# Minibinder mutations against a Clostridium Ig-like domain-containing protein

The target is an Ig-like domain-containing protein from Clostridium, possibly a single domain of it.

Target sequence: MKIIAKPVEMVTWTDINGKMNPVRFKIANEDESISVIKIDKVLTIDMEKLAGNNVLVYKCQSVIKGSERLYELKYEFSTCKWILWKL

Starting binder: GEELIPFRLTIYLNIDGEHKVSSLDFEVPASKDSDEKLDQIADVFWEAASKGELNEEDLEAEFEKILNQ

Modelled complex:
């Protein structure tokens, strides 16, 4: 996997237990077109604490351009921003 | 009655260089809680939020249509 570290637009569903589930996100392609990626499966959710900065790491699986891909999304609590970290 | 499952949809947008977060709370009958229907609901919410057209009554009507398919 390659580090992308790109902010994305996201929609999430949060259940009654407070678990936040990412549903789909939008990423701008190099030609300025928009790709919409549906998150087919969340494999793991981990918390990273670096110098007091809390980040959730979502390891995800989706079919992208006909191929099954594994990738990582991060959610930064301090900014409320989602980042496509690795693809 | 049927059990109603509450959830919160949240969308994270970048509009005109500004980071914006919008949420909508609603309830879904447990018998209609399917991944396909929740996907369609999320898509409807996303489109409305991206246009700045979040009307809760209109959205809930669209969500009810999806749930009753």
């Amino acid at each position: 996997m390659k580090i992308i570290a790109k902010p994305v637009e996201m929609v999430t569903w949060t259940d009654i237990n407070g678990k936040m589930n990412p549903v789909r996100f939008k990423i701008a392609n190099e030609d300025e077109s928009i790709s919409v990626i549906k998150i087919d499966k969340v494999l793991t959710i981990d918390m990273e604490k670096l110098a007091g900065n809390n980040v959730l790491v979502y390891k995800c699986q989706s079919v992208i351009k006909g191929s099954e891909r594994l990738y990582e999304l991060k959610y930064e609590f301090s900014t409320c921003k989602w980042i496509l970290w690795k693809l | 009655g049927e059990e109603l499952i509450p959830f919160r949809l949240t969308i994270y947008l970048n509009i005109d260089g500004e980071h914006k977060v919008s949420s909508l709370d609603f309830e879904v009958p447990a018998s209609k809680d399917s991944d396909e229907k929740l996907d369609q609901i999320a898509d409807v919410f996303w489109e409305a939020a991206s246009k700045g057209e979040l009307n809760e009554e209109d959205l809930e009507a669209e969500f009810e249509k999806i749930l009753n398919q």

All structures and binding outcomes here are computed predictions, with no experiment behind them.

## Mutant 1

Problem: What's the verdict on W to F at position 46 of the binder?

Solution: Neutral, with predicted binding unchanged. From the binder's helix, either ring lies against target E9, M10, V11, R24, F25 and K26, so the smaller aromatic seems sufficient. Binder S50 adds a hydrogen bond to target K26, but the starting design remains the running best.

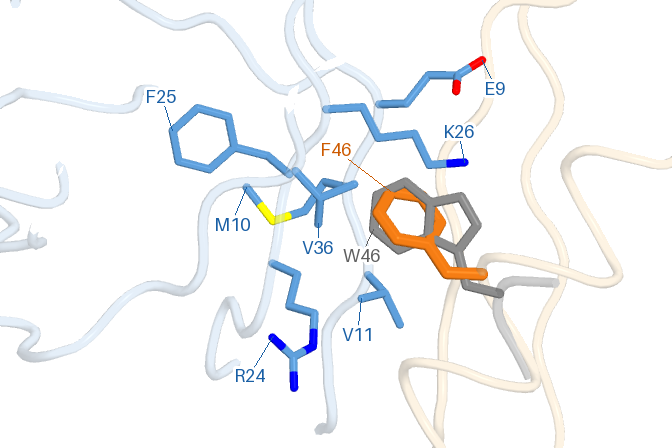
W to F at position 46, with the old side chain gray, the new one orange and target residues, including V11, R24 and K26, blue. Throughout, dashed lines are the polar contacts of just the one model drawn; the text counts only contacts that most of the models share.

## Mutant 2

Problem: Does I to Y at position 11 make this binder stickier to the target?

Solution: Yes, it is predicted to be stickier, and it becomes the running best. On the binder's first strand, isoleucine only grazes target M10 and V11, whereas tyrosine hydrogen-bonds to target E9. Among nearby shifts, binder N14 leaves target E9 for T79 and K81. The gain could come from the new bond, these shifts or the removal of isoleucine.

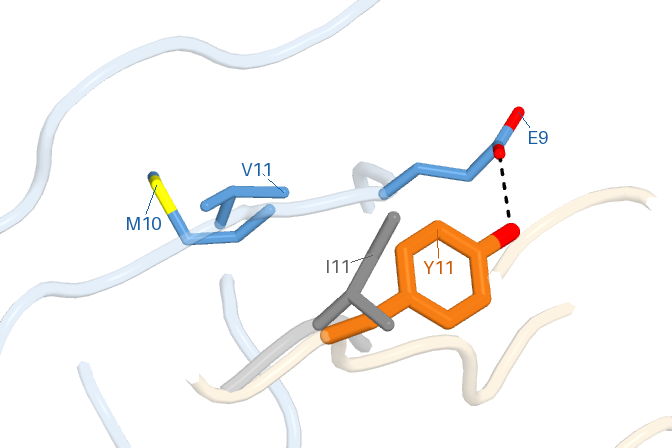
I to Y at position 11, beside target E9, M10 and V11.

## Mutant 3

Problem: What's the likely effect of D to Q at position 43?

Solution: Likely no real change, so the binder keeps D43. This helix aspartate forms a salt bridge with target R24, while neutral glutamine simply rests against it. The charge pair appears dispensable.

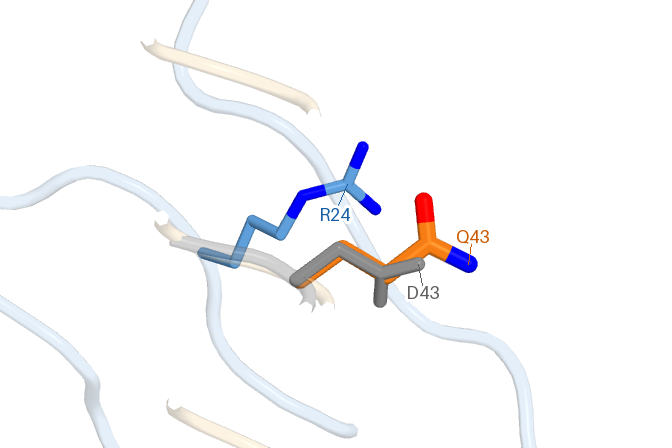
D to Q at position 43, beside target R24.

## Mutant 4

Problem: What's the verdict on R to K at position 8?

Solution: Neutral: modelled binding holds steady, and the binder keeps R8. Both positively charged residues join the first strand to target T14 through a backbone hydrogen bond, which needs no particular side chain.

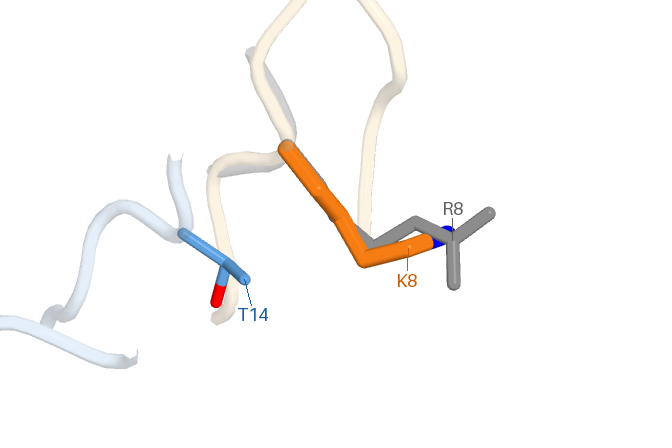
R to K at position 8, beside target T14.

## Mutant 5

Problem: Does L to M at position 9 make the binder stickier?

Solution: No, it is predicted to be about equally sticky, so binder L9 stays. Both strand residues lean on target W13, and their similar size and hydrophobicity may make them interchangeable.

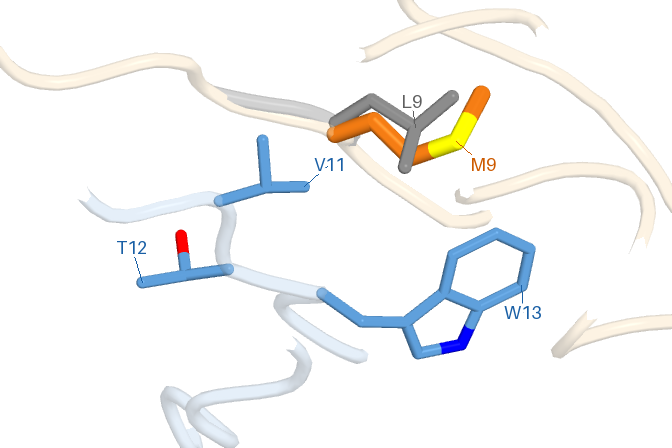
L to M at position 9, near target V11, T12 and W13.

## Mutant 6

Problem: What's the likely effect of R to L at position 8?

Solution: No real change in binding is expected, and the running best stands. Leucine removes the positive charge but preserves the backbone bond to target T14, suggesting that the charge contributes little.

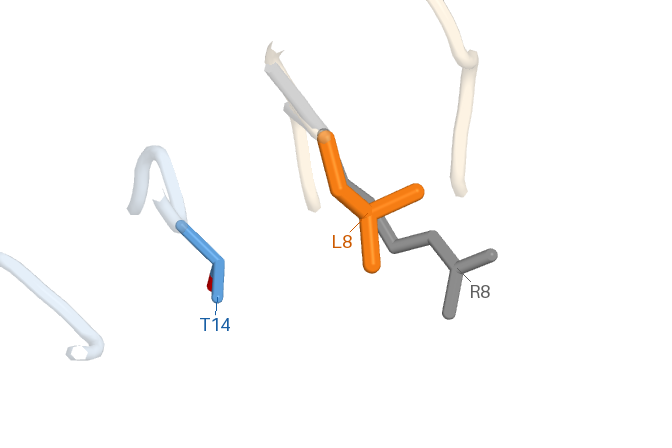
R to L at position 8, next to target T14.

## Mutant 7

Problem: What's the verdict on Y to M at position 12?

Solution: Unfavourable, with weaker predicted binding, so binder Y12 stays. From the first strand, tyrosine nestles among target T12, M20, Y75, C80 and W82. Methionine keeps the backbone bond to target M10 but otherwise reaches only Y75 and W82. A slim, flexible chain probably covers this largely hydrophobic patch less well than a ring.

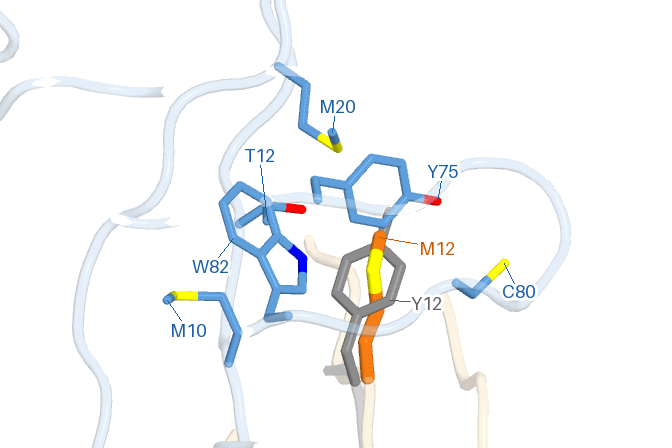
Y to M at position 12, among target M10, T12, M20, Y75, C80 and W82.

## Mutant 8

Problem: Does Y to S at position 12 make the binder stickier?

Solution: No, it is predicted to be far less sticky, and the mutation is dropped. Serine holds the backbone bond to target M10 but loses all of tyrosine's packing. Backbone pairing alone seems insufficient here.

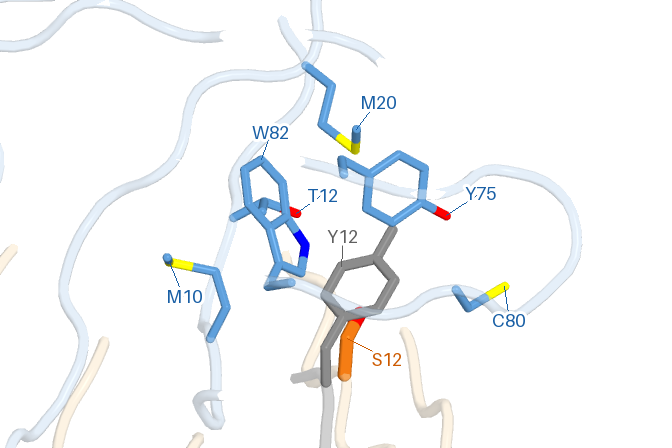
Y to S at position 12, with target residues including M10, Y75 and W82.

## Mutant 9

Problem: What's the likely effect of R to E at position 8?

Solution: Predicted binding hardly moves, and binder R8 stays. The backbone bond to target T14 survives even a reversed charge, further evidence that this position works through its main chain.

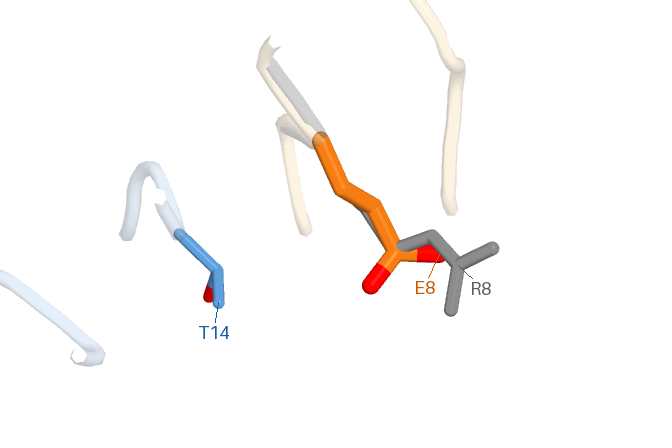
R to E at position 8, alongside target T14.

## Mutant 10

Problem: What's the verdict on Y to N at position 12?

Solution: Unfavourable: computed binding weakens, and the running best stands. Asparagine retains the backbone bond to target M10 and adds a hydrogen bond to the backbone of target C80, but its packing shrinks to W82 alone. The polar contact apparently cannot replace the ring.

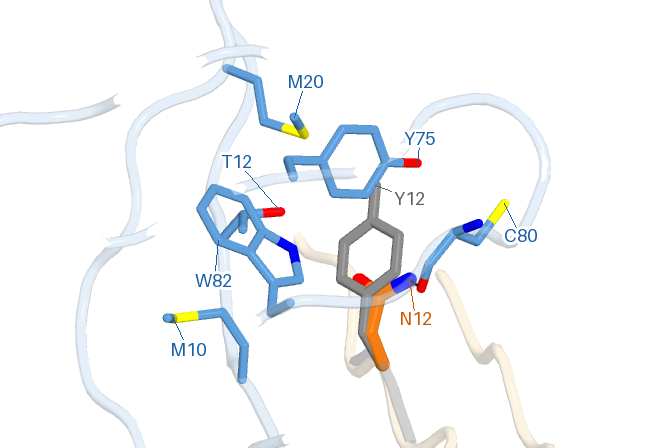
Y to N at position 12, with target residues including M10, C80 and W82.

## Mutant 11

Problem: Does L to F at position 13 make the binder stickier?

Solution: No, it is modelled as less sticky, so binder L13 stays. Either strand residue touches target E9, so the direct contact doesn't explain the loss. Nearby, binder N14 loses target T79 and K81, binder Y12 trades target M20 for M10, and binder H19 gains target C80. The bulkier ring may alter how the strand sits.

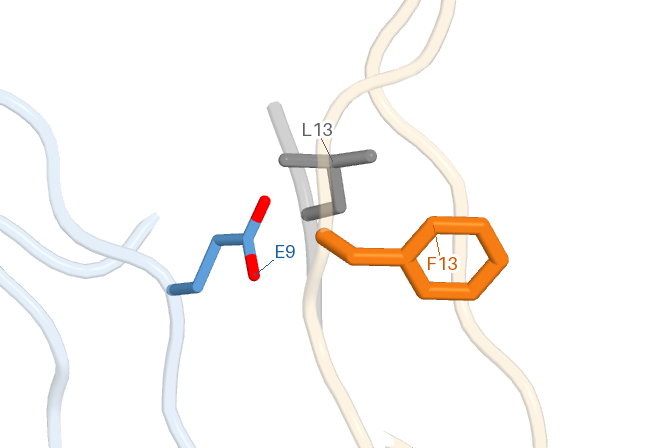
L to F at position 13, beside target E9.

## Mutant 12

Problem: What's the likely effect of Y to S at position 12 together with F to W at position 45?

Solution: A large loss in binding is predicted, and neither mutation is kept. Serine again gives up the patch around target Y75 and W82, while either ring at helix position 45 touches target V11. Serine alone causes a large predicted loss, so it probably accounts for this one, and tryptophan offers no evident rescue.

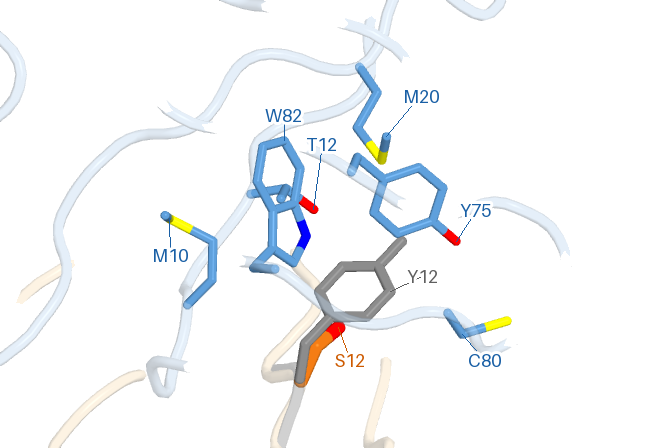
Y to S at position 12, near target M20, Y75, C80 and W82.

## Mutant 13

Problem: What's the verdict on L to R at position 38?

Solution: Favourable: predicted binding improves, making this the running best. Both helix residues lie against target W13, but arginine may add an attraction between its positive charge and the aromatic face. Other shifts could matter too: binder V28 gains target W13 and binder A42 gains target V23, while binder D39 loses its salt bridge with target K38.

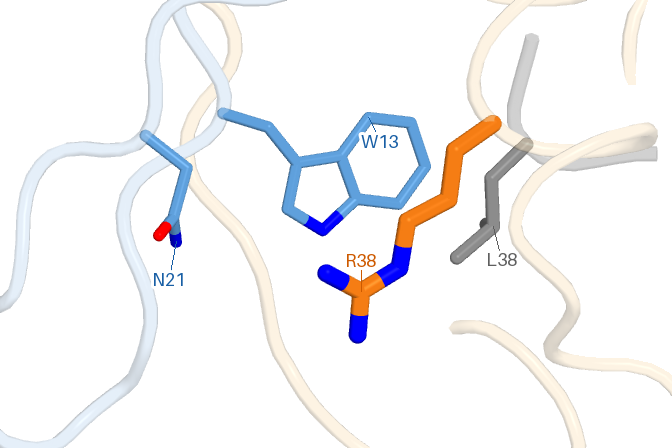
L to R at position 38, near target W13 and N21.

## Mutant 14

Problem: Does D to Y at position 39 make the binder stickier?

Solution: No, it is predicted to be about as sticky, so binder D39 stays. This helix position gives up a salt bridge with target R24 for contact with V23 and a hydrogen bond to the I39 backbone, while still touching target K38. The gains and losses may cancel.

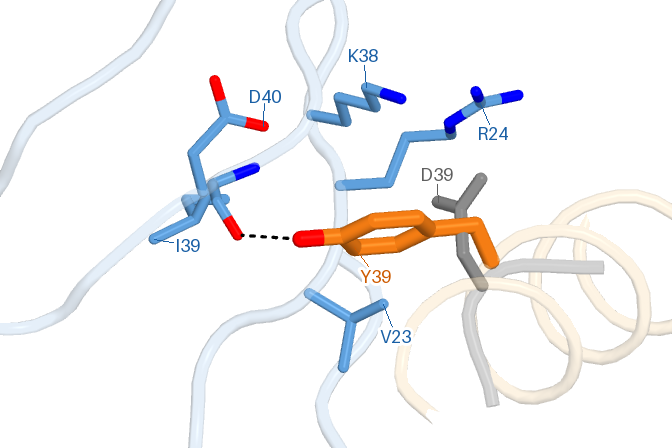
D to Y at position 39, among target V23, R24, K38, I39 and D40.

## Mutant 15

Problem: What's the likely effect of Y to L at position 11 together with Y to V at position 12?

Solution: Much weaker binding is expected, and both mutations are dropped. Leucine keeps contact with target V11 but loses E9. Valine keeps the backbone bond to target M10, yet reaches only W82 of tyrosine's patch. Earlier mutants point to position 12 as the main cause, though neither mutation is tested alone.

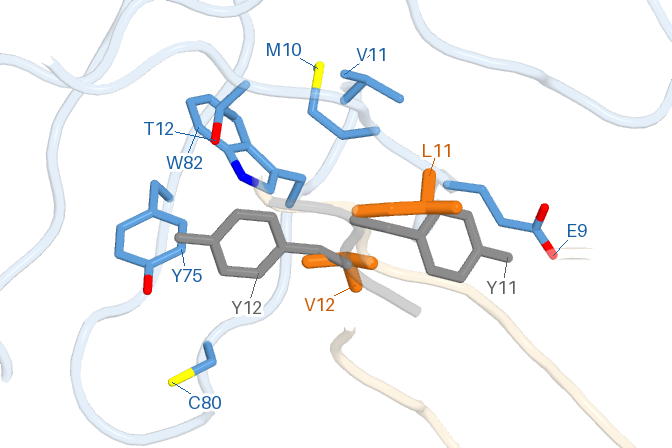
Y to L at position 11 and Y to V at position 12, with target residues including E9, V11, Y75 and W82.

## Mutant 16

Problem: What's the verdict on P to F at position 6?

Solution: Neutral, with computed binding about the same, so binder P6 stays. Early in the first strand, both residues meet I16 in a target loop. The larger ring finds no further partner, which may explain the tie.

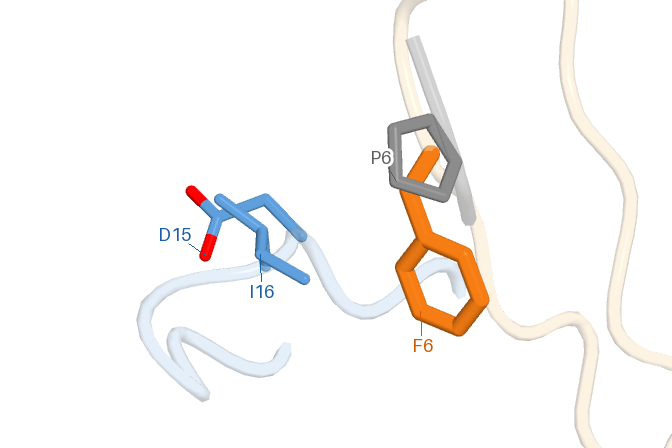
P to F at position 6, beside target D15 and I16.

## Mutant 17

Problem: Do L to F at position 9 and D to K at position 35 together make the binder stickier?

Solution: Yes, the pair is predicted to be stickier, and both enter the running best. Phenylalanine takes over leucine's contact with target W13, possibly benefiting from ring-to-ring packing. On the helix, aspartate has no lasting target contact, while lysine brushes target W13, I39 and D40, whose negative charge may suit it. Binder D39 also trades its salt bridge with target R24 for a hydrogen bond to W13 and contact with V23. Neither mutation can be credited separately.

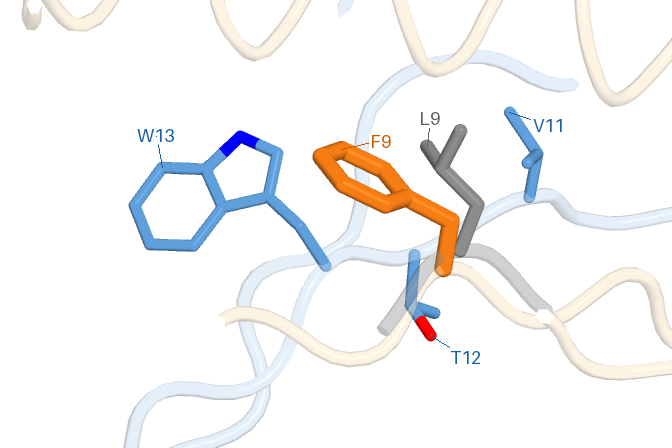
L to F at position 9, near target V11, T12 and W13.

## Mutant 18

Problem: What's the likely effect of Y to A at position 11?

Solution: No real change is predicted, so binder Y11 stays. Alanine loses the hydrogen bond to target E9 and only skims M10 and V11. Binder N14 returns from target T79 to E9, perhaps compensating. Tyrosine's hydrogen bond therefore seems unnecessary in this background.

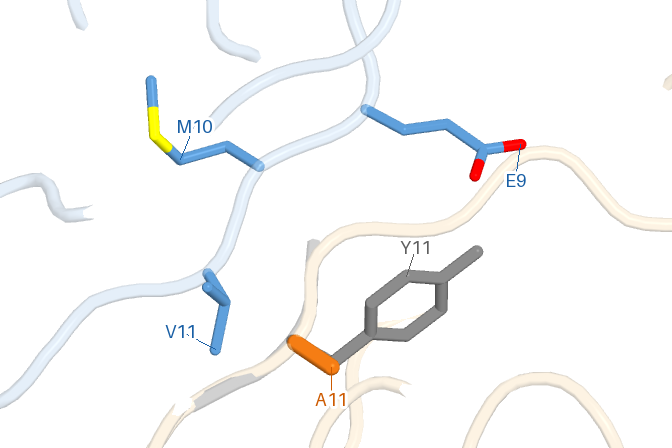
Y to A at position 11, beside target E9, M10 and V11.

## The overall best and what the target wants

Mutant 17 is the overall best, with a confidently modelled interface and far better predicted binding than the start. It carries L to F at position 9, I to Y at position 11, D to K at position 35 and L to R at position 38.

Final binder: GEELIPFRFTYYLNIDGEHKVSSLDFEVPASKDSKEKRDQIADVFWEAASKGELNEEDLEAEFEKILNQ

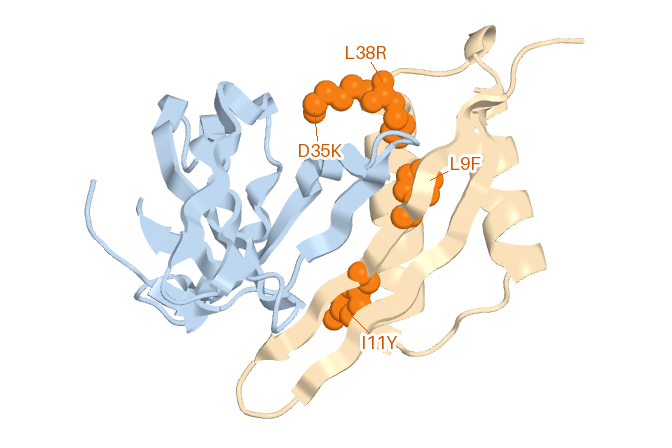
The whole final complex, with the target pale blue, the binder pale orange and side chains that differ from the start as orange spheres.

The predictions favour a binder strand whose positions 8, 10 and 12 pair with the backbone of target T14, T12 and M10. Their clearest preference is for tyrosine at position 12, covering the patch around target M20, Y75, C80 and W82. At position 11, tyrosine beats isoleucine, although alanine matches it in the final background.

Around target W13, the predictions favour binder R38 and the combination of F9 with K35. On the helix, either W or F at position 46 covers the surface around target V11 and R24 to K26. Binder position 8 accepts positive, negative or hydrophobic side chains, and positions 6, 39 and 43 tolerate the replacements tried.

The changes to avoid, by these predictions, are phenylalanine in place of binder L13 and smaller, non-aromatic side chains at position 12, especially one as small as serine.